# Tuning a helical minibinder against HRI1

The starting design is an 84-residue minibinder whose three helices sit against strands and loops of its target, protein HRI1 from Leotiomycetes. All structures and binding changes described here come from computational predictions of each variant's interface, not from measurements.

Target sequence: MPAPAPVPVLSFEQGQPISNVSVSLDAIVLHSWRDNSNFGMMDPDYPYFGMELQICCWKSASSSNHILARYTGAKLKKDALYQLSGRFFVDTSKEGGKSYLHIDEAVRFQGPGTIRSFRKPQFLLVGDVVQVLDRGLVMRWVTRDPYRRGMVYEQTAVVGLEKQLTEKEALRYEGELCCVEGRMDGLDHRNDWIATGVKLC

Starting design: SSEKILYFIFIGLILKVFESQGEVLSKKEQRELTKIAEKRARKRLKKLKKEGKIEKLTDEEKDKHGMEVAEKVMKEFRRRRRRQ

In silico complex, binder last:
């Protein structure tokens, strides 16, 4: 079965709600480069660094333990471990999609390297609960492309709940805009989220 | 944990395959589809666990199993829909 084509970018009007996925994670910087791209949403006088990050805890659960990232701050050191926070999005304009972390804050980790890299990324997502499943949720949200002005991407994920909802709770949440939080277990080879212990906020 | 992860990968794949068909479903039909999907995903995972394969699947094999389950889900769902 071939992967479906990315959904075309819809027209976006100012003031429409946009969901972001806030993420906190630990990663090793594998490769970095200066990115002088002027895709519109960033100030062209402040170029940023692109980078490839390794998220070690995703080894067995994820088809890839690498993601792309960008940061407008100082160049992060190759092979160093950082605590990062930012906004996560998937650019679905190309076949296969590409996952990006738009880094808002980076702190270099100063302790022993091998012990601290085992925590899973922590996330907070505001999105529509399209459907409540027996042990999970079908979530849908819209992410604004931080680099291409006016472009948005519709995202979906099937996530596993930490605690099964009662029928009453399911009726309450199904079809509603909800906040969910959890840990990311990884990305599959289609760049879809894997999270299995999610809870409603 | 690997079994739980595979379950949600299978459910996600099944639902994406169905969306690609373009059919419009009532709320009742949507719930029936997902109920069938969950049942058959669990059945396939039970079989894989019994065979000792849960932690050994390649990405290609995960897709193959997921697509096979999706085909059975679609066939069963369409059969039930026609009996209404």

On the binder's first helix, Ile5, Phe8, Ile9 and Ile11 cover a patch around target Val158 and Ile194, while Lys16 and Glu19 form salt bridges. The second helix runs past target Gln131, Leu133 and Asp134, and the third meets the loop carrying target His189 and Arg190. Each variant is built on the best design so far, called the working design.

## 1. Gly12 to Glu, Leu13 to Met, Arg42 to Phe, Met67 to Leu

Binder Gly12 grazes target Val158, Leu13 rests against target Arg190, and Arg42 pairs with target Asp134. Met67 has no lasting contact.

Predicted binding deteriorates sharply after these substitutions, and the binder can no longer be placed reliably. Crowding a charged glutamate against a valine may contribute, but its effect cannot be separated from the others.

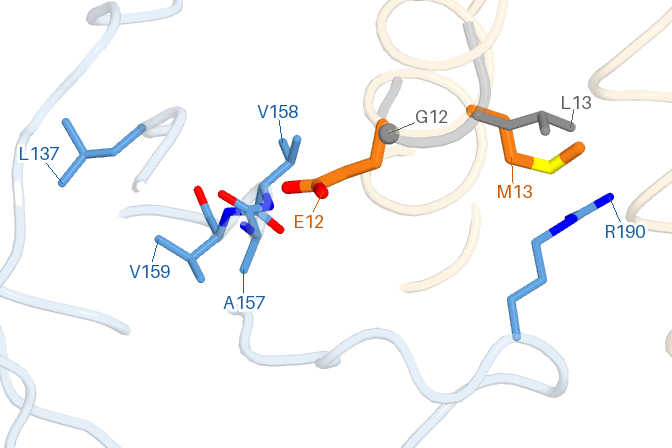
Gly12 to Glu and Leu13 to Met, overlaid on the earlier pose, with old side chains gray, new ones orange and target residues, including Val158 and Arg190, blue. Throughout, dashed lines are the polar contacts of just the one model drawn; the text goes by what most predictions agree on, which may be fewer bonds.

## 2. Leu15 to Ile, Asp63 to Met

Binder Leu15 brushes target Val138 and Val158. Binder Asp63 hydrogen-bonds to target His189 and forms a salt bridge with target Arg190.

This variant is predicted to bind far less tightly than the working design. Its placement is uncertain, but methionine cannot reproduce aspartate's polar interactions, making it a likely suspect.

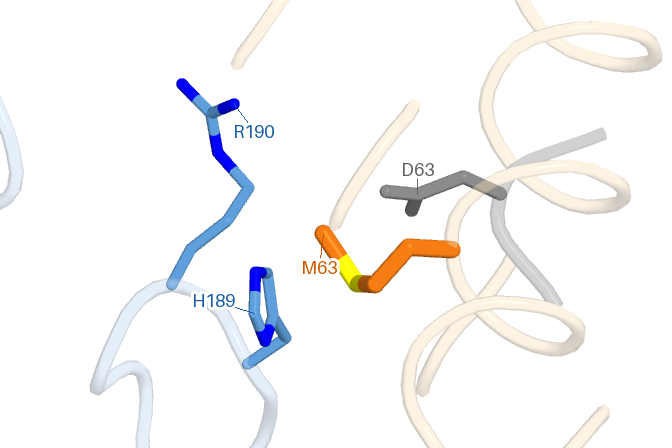
Asp63 to Met beside target His189 and Arg190.

## 3. Val17 to Phe, Glu38 to Ser

Binder Val17 makes no consistent contact. Glu38, on the second helix, lies against target Leu133 and Asp134 and hydrogen-bonds to the latter's backbone.

The pair is expected to be detrimental to binding. The binder shifts, and neither new residue holds on to the target. Serine is probably too short to reach glutamate's partners.

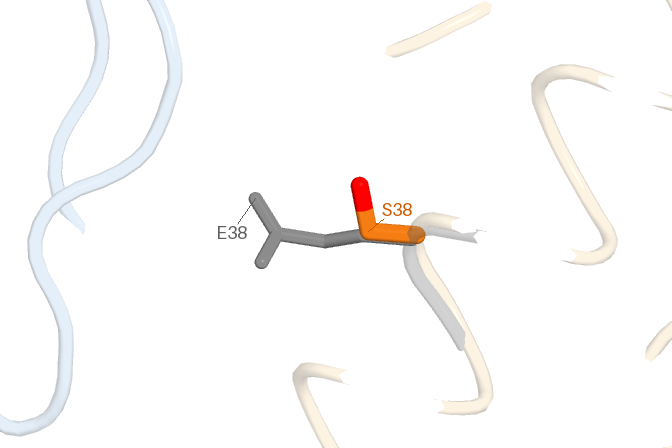
Glu38 to Ser, with the old binder overlaid on the new pose.

## 4. Phe8 to Met, Leu13 to Tyr, Glu19 to Asp, Met67 to Phe

Binder Phe8 covers target Arg135, Gly136 and Val158 through Gly160. Leu13 touches target Arg190, Glu19 pairs with target Arg140, and Met67 has no regular partner.

The computed effect on binding is detrimental, and no dependable pose emerges. Losing the broad ring at position 8 is one plausible cause.

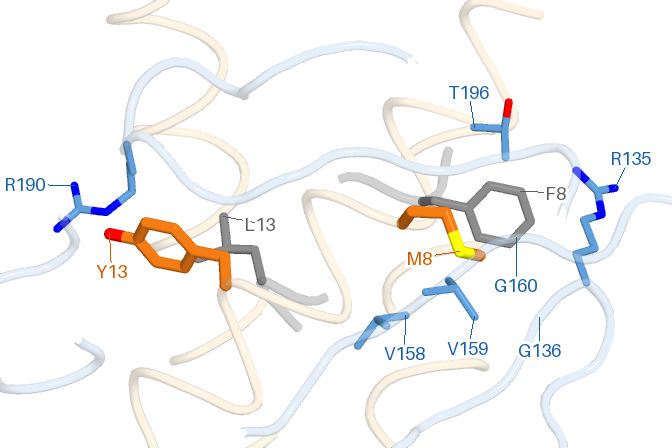
Phe8 to Met and Leu13 to Tyr near target Arg135, Val158 and Arg190.

## 5. Gln30 to Asp, Glu38 to Gly

Binder Gln30 skims target Gln131, while Glu38 holds the target loop at Leu133 and Asp134.

Predicted affinity is severely compromised, leaving the binder's position unresolved. Glycine removes the side chain and tends to destabilize helices, and either effect could matter here.

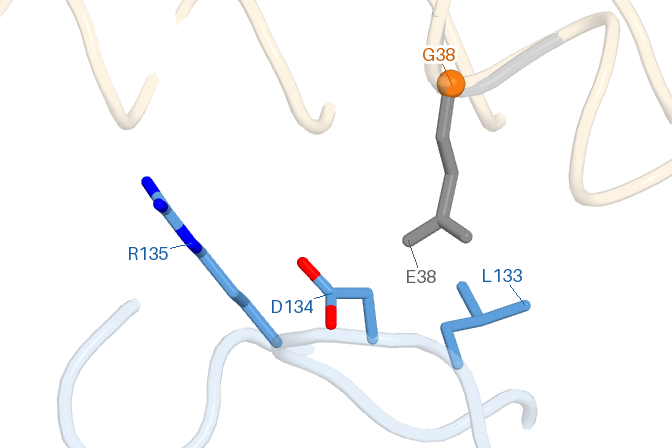
Glu38 to Gly, overlaid on the earlier pose, near target Leu133, Asp134 and Arg135.

## 6. Ile5 to Thr, Val17 to Ala, Glu19 to Arg, Glu38 to Gln

Binder Ile5 nestles against target Ala61 and Ile194, and Val17 has no stable contact. Glu19 pairs with target Arg140, and Glu38 bonds to the backbone of target Asp134.

The computed verdict is reduced binding, with no trustworthy pose. Threonine may cover the hydrophobic patch less well, or glutamine may be a weaker partner for that backbone.

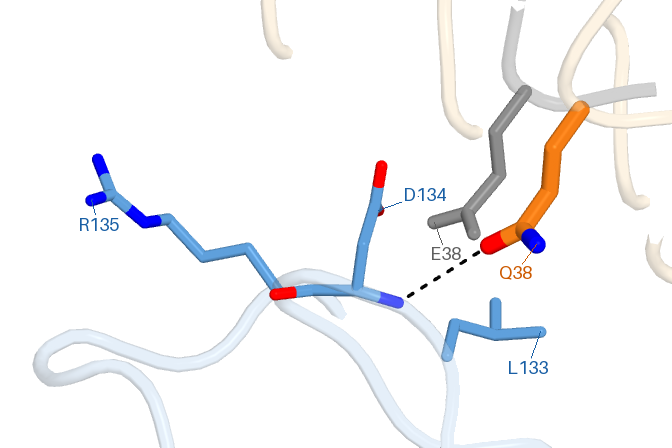
Glu38 to Gln beside target Leu133, Asp134 and Arg135.

## 7. Lys16 to Arg, Thr34 to Ile

Binder Lys16 forms a salt bridge with target Asp192. Binder Thr34 hydrogen-bonds to target Gln131 and touches target Leu133.

Modelled binding deteriorates, and the new contacts cannot be read with confidence. The charge is preserved, so the extra bulk of either side chain may be the difficulty.

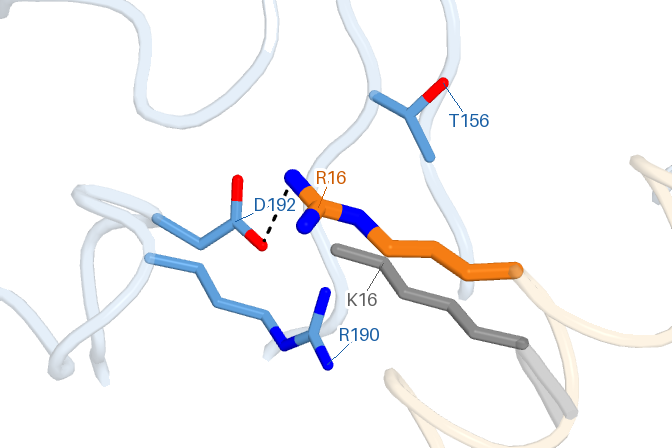
Lys16 to Arg near target Thr156, Arg190 and Asp192.

## 8. Leu13 to Ser, Val17 to Ile, Glu38 to Arg, Arg42 to Tyr

Binder Leu13 leans on target Arg190, and Val17 lacks a consistent partner. Glu38 and Arg42 both engage target Asp134.

This variant is expected to bind much more weakly than the working design. No clear pose is found, though an arginine at position 38 could lose the backbone hydrogen bond and repel target Arg135.

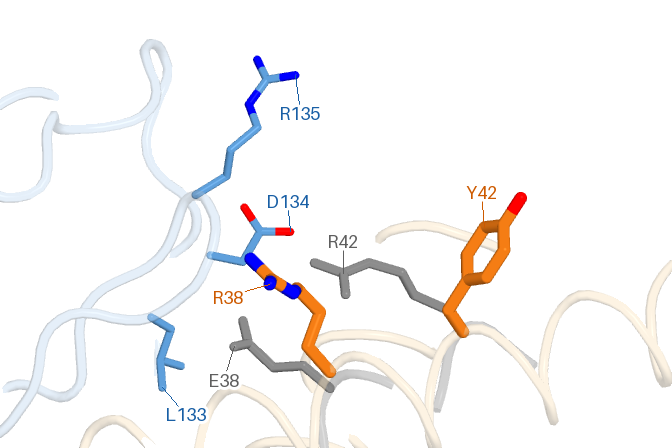
Glu38 to Arg and Arg42 to Tyr beside target Leu133, Asp134 and Arg135.

## 9. Met67 to Leu

Met67, on the binder's third helix, has no persistent contact with the target.

The substitution is predicted to be neutral for binding and is not kept. Leucine is just as uninvolved, which suggests that the loss in variant 1 comes from its other substitutions.

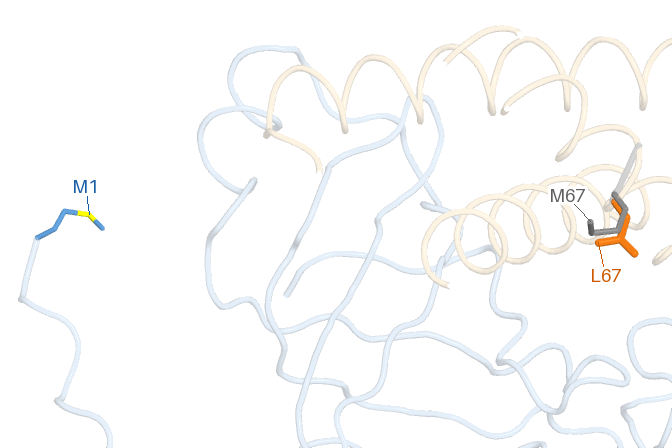
Met67 to Leu, shown with target Met1.

## 10. Ile9 to Thr, Phe18 to Met, Thr34 to Ala, Met74 to Gln

Binder Ile9 touches target Ile194, and Thr34 meets target Gln131 and Leu133. Phe18 and Met74 make no sustained contact.

The predicted effect on binding is favorable, and this becomes the working design. Thr9 now lies against target Asp188, Ala34 touches target Gln131 without a hydrogen bond, and Met18 and Gln74 remain unengaged. Binder Lys62 reaches target His189, while Lys4 loses its hydrogen bond to the backbone of target Thr196. A small polar residue may suit the surface near target Asp188, but no single substitution can take the credit.

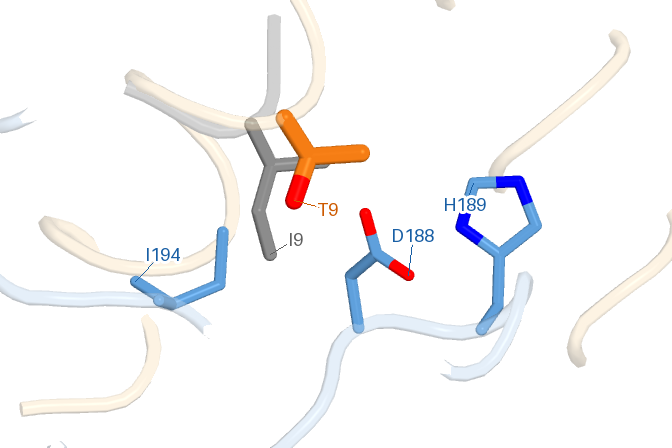
Ile9 to Thr near target Asp188, His189 and Ile194.

## 11. Arg31 to Tyr, Glu38 to Trp

Binder Arg31 forms a salt bridge with target Glu174, and Glu38 still holds the backbone of target Asp134.

Computed affinity is heavily compromised, and the binder has no convincing placement. The aromatic rings probably cost the second helix both polar anchors.

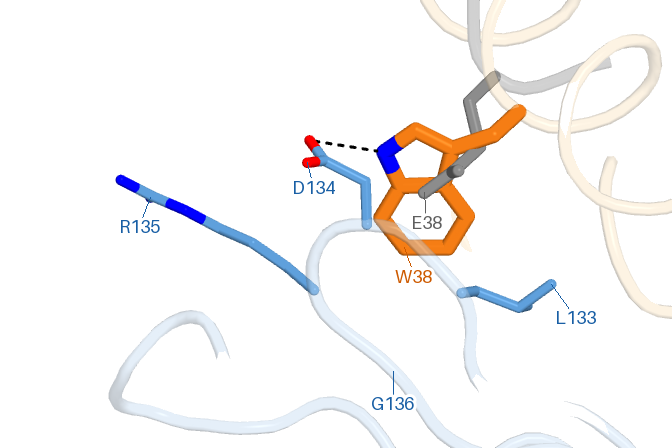
Glu38 to Trp beside target Leu133 through Gly136.

## 12. Asp59 to Asn

Asp59, on the binder's third helix, sits against target His189.

The predicted verdict is unchanged binding, so Asp59 stays. Asparagine keeps the same contact, suggesting that the negative charge is dispensable here.

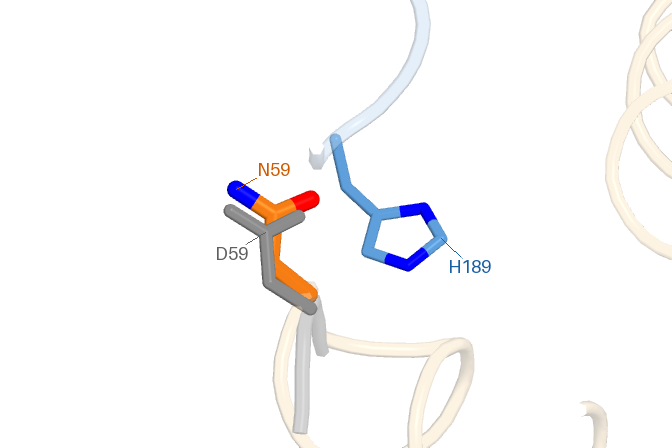
Asp59 to Asn beside target His189.

## 13. Arg42 to Asp

Binder Arg42 forms a salt bridge with target Asp134 but also lies close to the positively charged target Arg135.

Predicted binding improves, and the substitution joins the working design. Asp42 now pairs with target Arg135. The gain likely comes from turning that repulsion into attraction, which seems to outweigh the lost bridge.

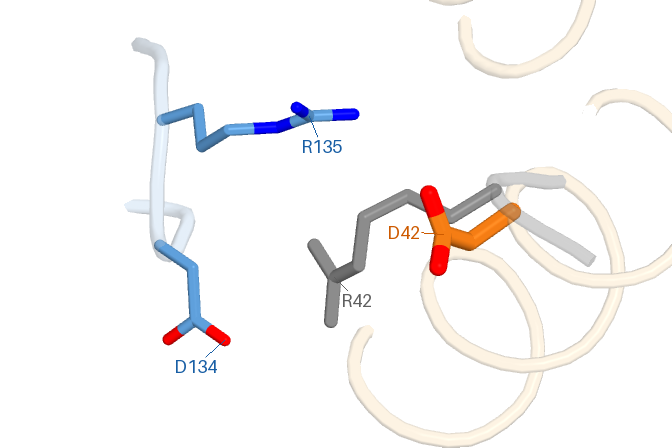
Arg42 to Asp beside target Asp134 and Arg135.

## 14. Tyr7 to Phe, Phe8 to Tyr, Gln30 to Asn, Ala34 to Ser

Binder Tyr7 and Phe8 touch target Arg135, with Phe8 extending to target Gly136, Val159 and Gly160. The backbone of Gln30 hydrogen-bonds to target Gln131, and Ala34 just reaches target Gln131 and Leu133.

This variant is predicted to bind less tightly than the working design. The pose moves, although Phe7 keeps its contact. New hydrogen bonds link Tyr8 to the backbone of target Arg135, Asn30 to target Glu174, and Ser34 to target Gln131 and the backbone of target Val132. Binder Arg31, however, loses its salt bridge with target Glu174. The added bonds apparently do not repay the rearrangement.

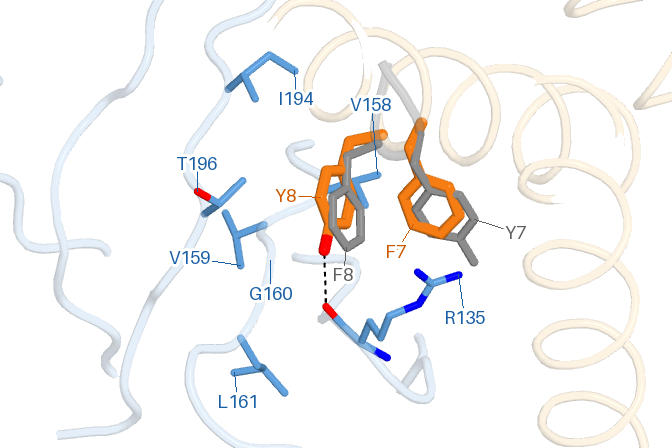
Phe8 to Tyr and Tyr7 to Phe near target Arg135, Val158 and Ile194.

## 15. Phe8 to Tyr, Lys27 to Arg

Binder Phe8 lies across target Arg135, Gly136, Val159 and Gly160, while Lys27 makes only glancing contact with target Glu174.

The pair is expected to be detrimental to binding. Tyr8 again bonds to the backbone of target Arg135 and reaches target Ile194 and Thr196. Arg27 gains a salt bridge with target Glu174, while binder Asp63 loses its close fit against target His189. Both Tyr8 variants fall behind, hinting that the site accommodates a hydroxyl poorly, though neither tests it alone.

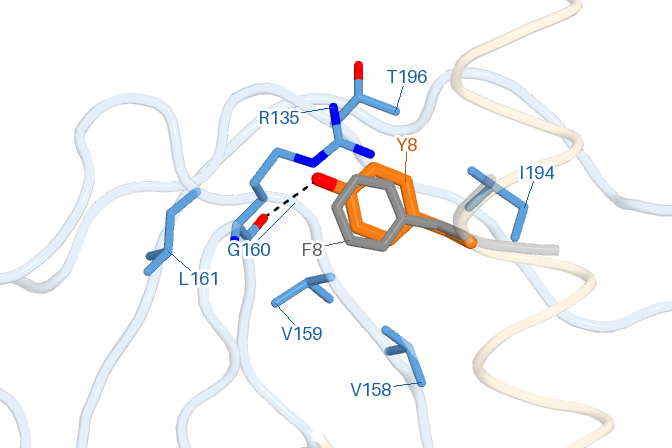
Phe8 to Tyr among target Arg135, Val158, Gly160, Ile194 and Thr196.

## 16. Ile5 to Phe, Glu19 to Arg

In the working design, Ile5 touches target Asp185 and Ile194, and Glu19 pairs with target Arg140.

The modelled effect on binding is favorable, and both substitutions are carried forward. Phe5 spreads over target Ala61, Asp185 through Asp188 and Ile194, while Arg19 forms a salt bridge with target Glu154. The broader packing, the new charge pair or both may explain the gain. Arg19 also appears in variant 6, so a losing combination need not rule out each of its parts.

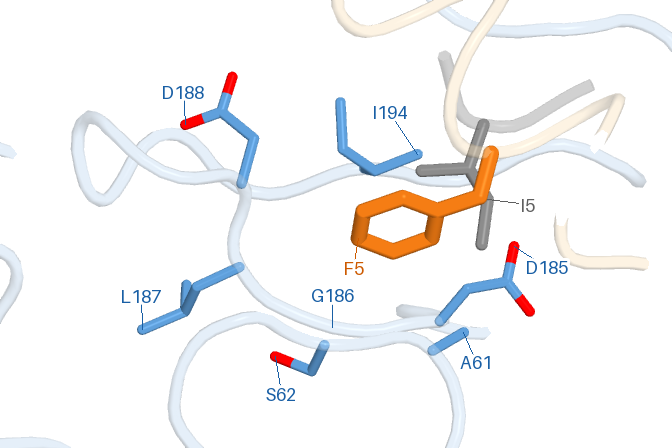
Ile5 to Phe near target Ala61, Asp185 through Asp188 and Ile194.

## 17. Gly12 to Met

Binder Gly12, with no side chain, only brushes target Val158.

Predicted affinity is essentially unaltered, and glycine stays. Met12 rests on target Ala157 and Val158, and binder Phe8 reaches target Thr196, but binder Arg19 now lies near the like-charged target Arg140. Extra packing and repulsion may cancel. Methionine's fit also suggests that size alone at this position does not explain variant 1.

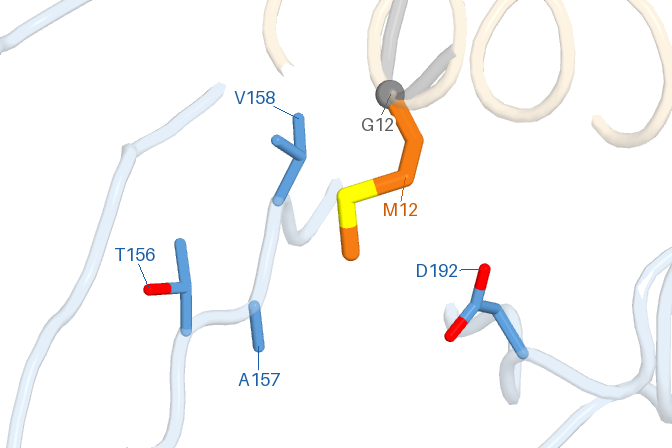
Gly12 to Met near target Thr156, Ala157, Val158 and Asp192.

## The final design

The best design is variant 16, predicted to bind far better than the start, with a confidently modelled interface. It carries Ile5 to Phe, Ile9 to Thr, Phe18 to Met, Glu19 to Arg, Thr34 to Ala, Arg42 to Asp and Met74 to Gln.

Final sequence: SSEKFLYFTFIGLILKVMRSQGEVLSKKEQRELAKIAEKRADKRLKKLKKEGKIEKLTDEEKDKHGMEVAEKVQKEFRRRRRRQ

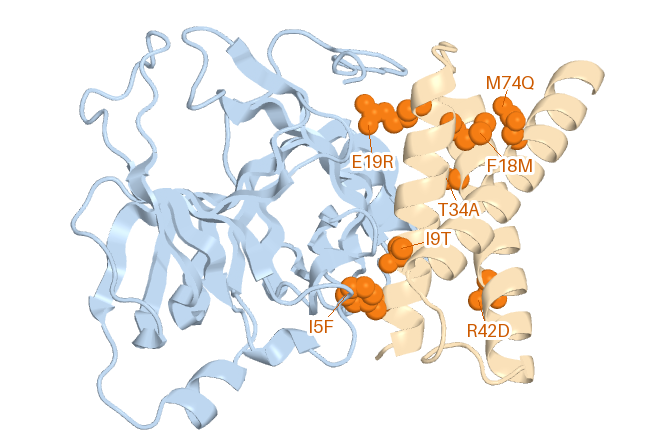
The final complex, with the target pale blue, the binder pale orange and side chains that differ from the start as orange spheres.

## What this target wants from a binder

On the first helix, the predictions favor a hydrophobic face: Phe5 by target Ile194, Phe8 and Ile11 by target Val158, and Leu13 against target Arg190. Polar residues border it, with the small Thr9 by target Asp188, and the positive Lys16 and Arg19 paired with target Asp192 and Glu154.

On the other helices, they favor well-placed charges. Binder Arg31 pairs with target Glu174, Glu38 holds the backbone of target Asp134, Asp42 pairs with target Arg135, and Asp63 engages target His189 and Arg190. Only Asp42 shows a predicted gain in isolation. Binder positions 12, 59 and 67 tolerate methionine, asparagine and leucine, respectively.

The predictions argue against replacing binder Glu38, since every variant that does so falls behind. They also disfavor methionine or tyrosine at position 8, changes to Leu13 and methionine at position 63, although all these warnings rest on combined substitutions. Extra hydrogen bonds and salt bridges do not guarantee better predicted binding, especially when existing contacts are disturbed.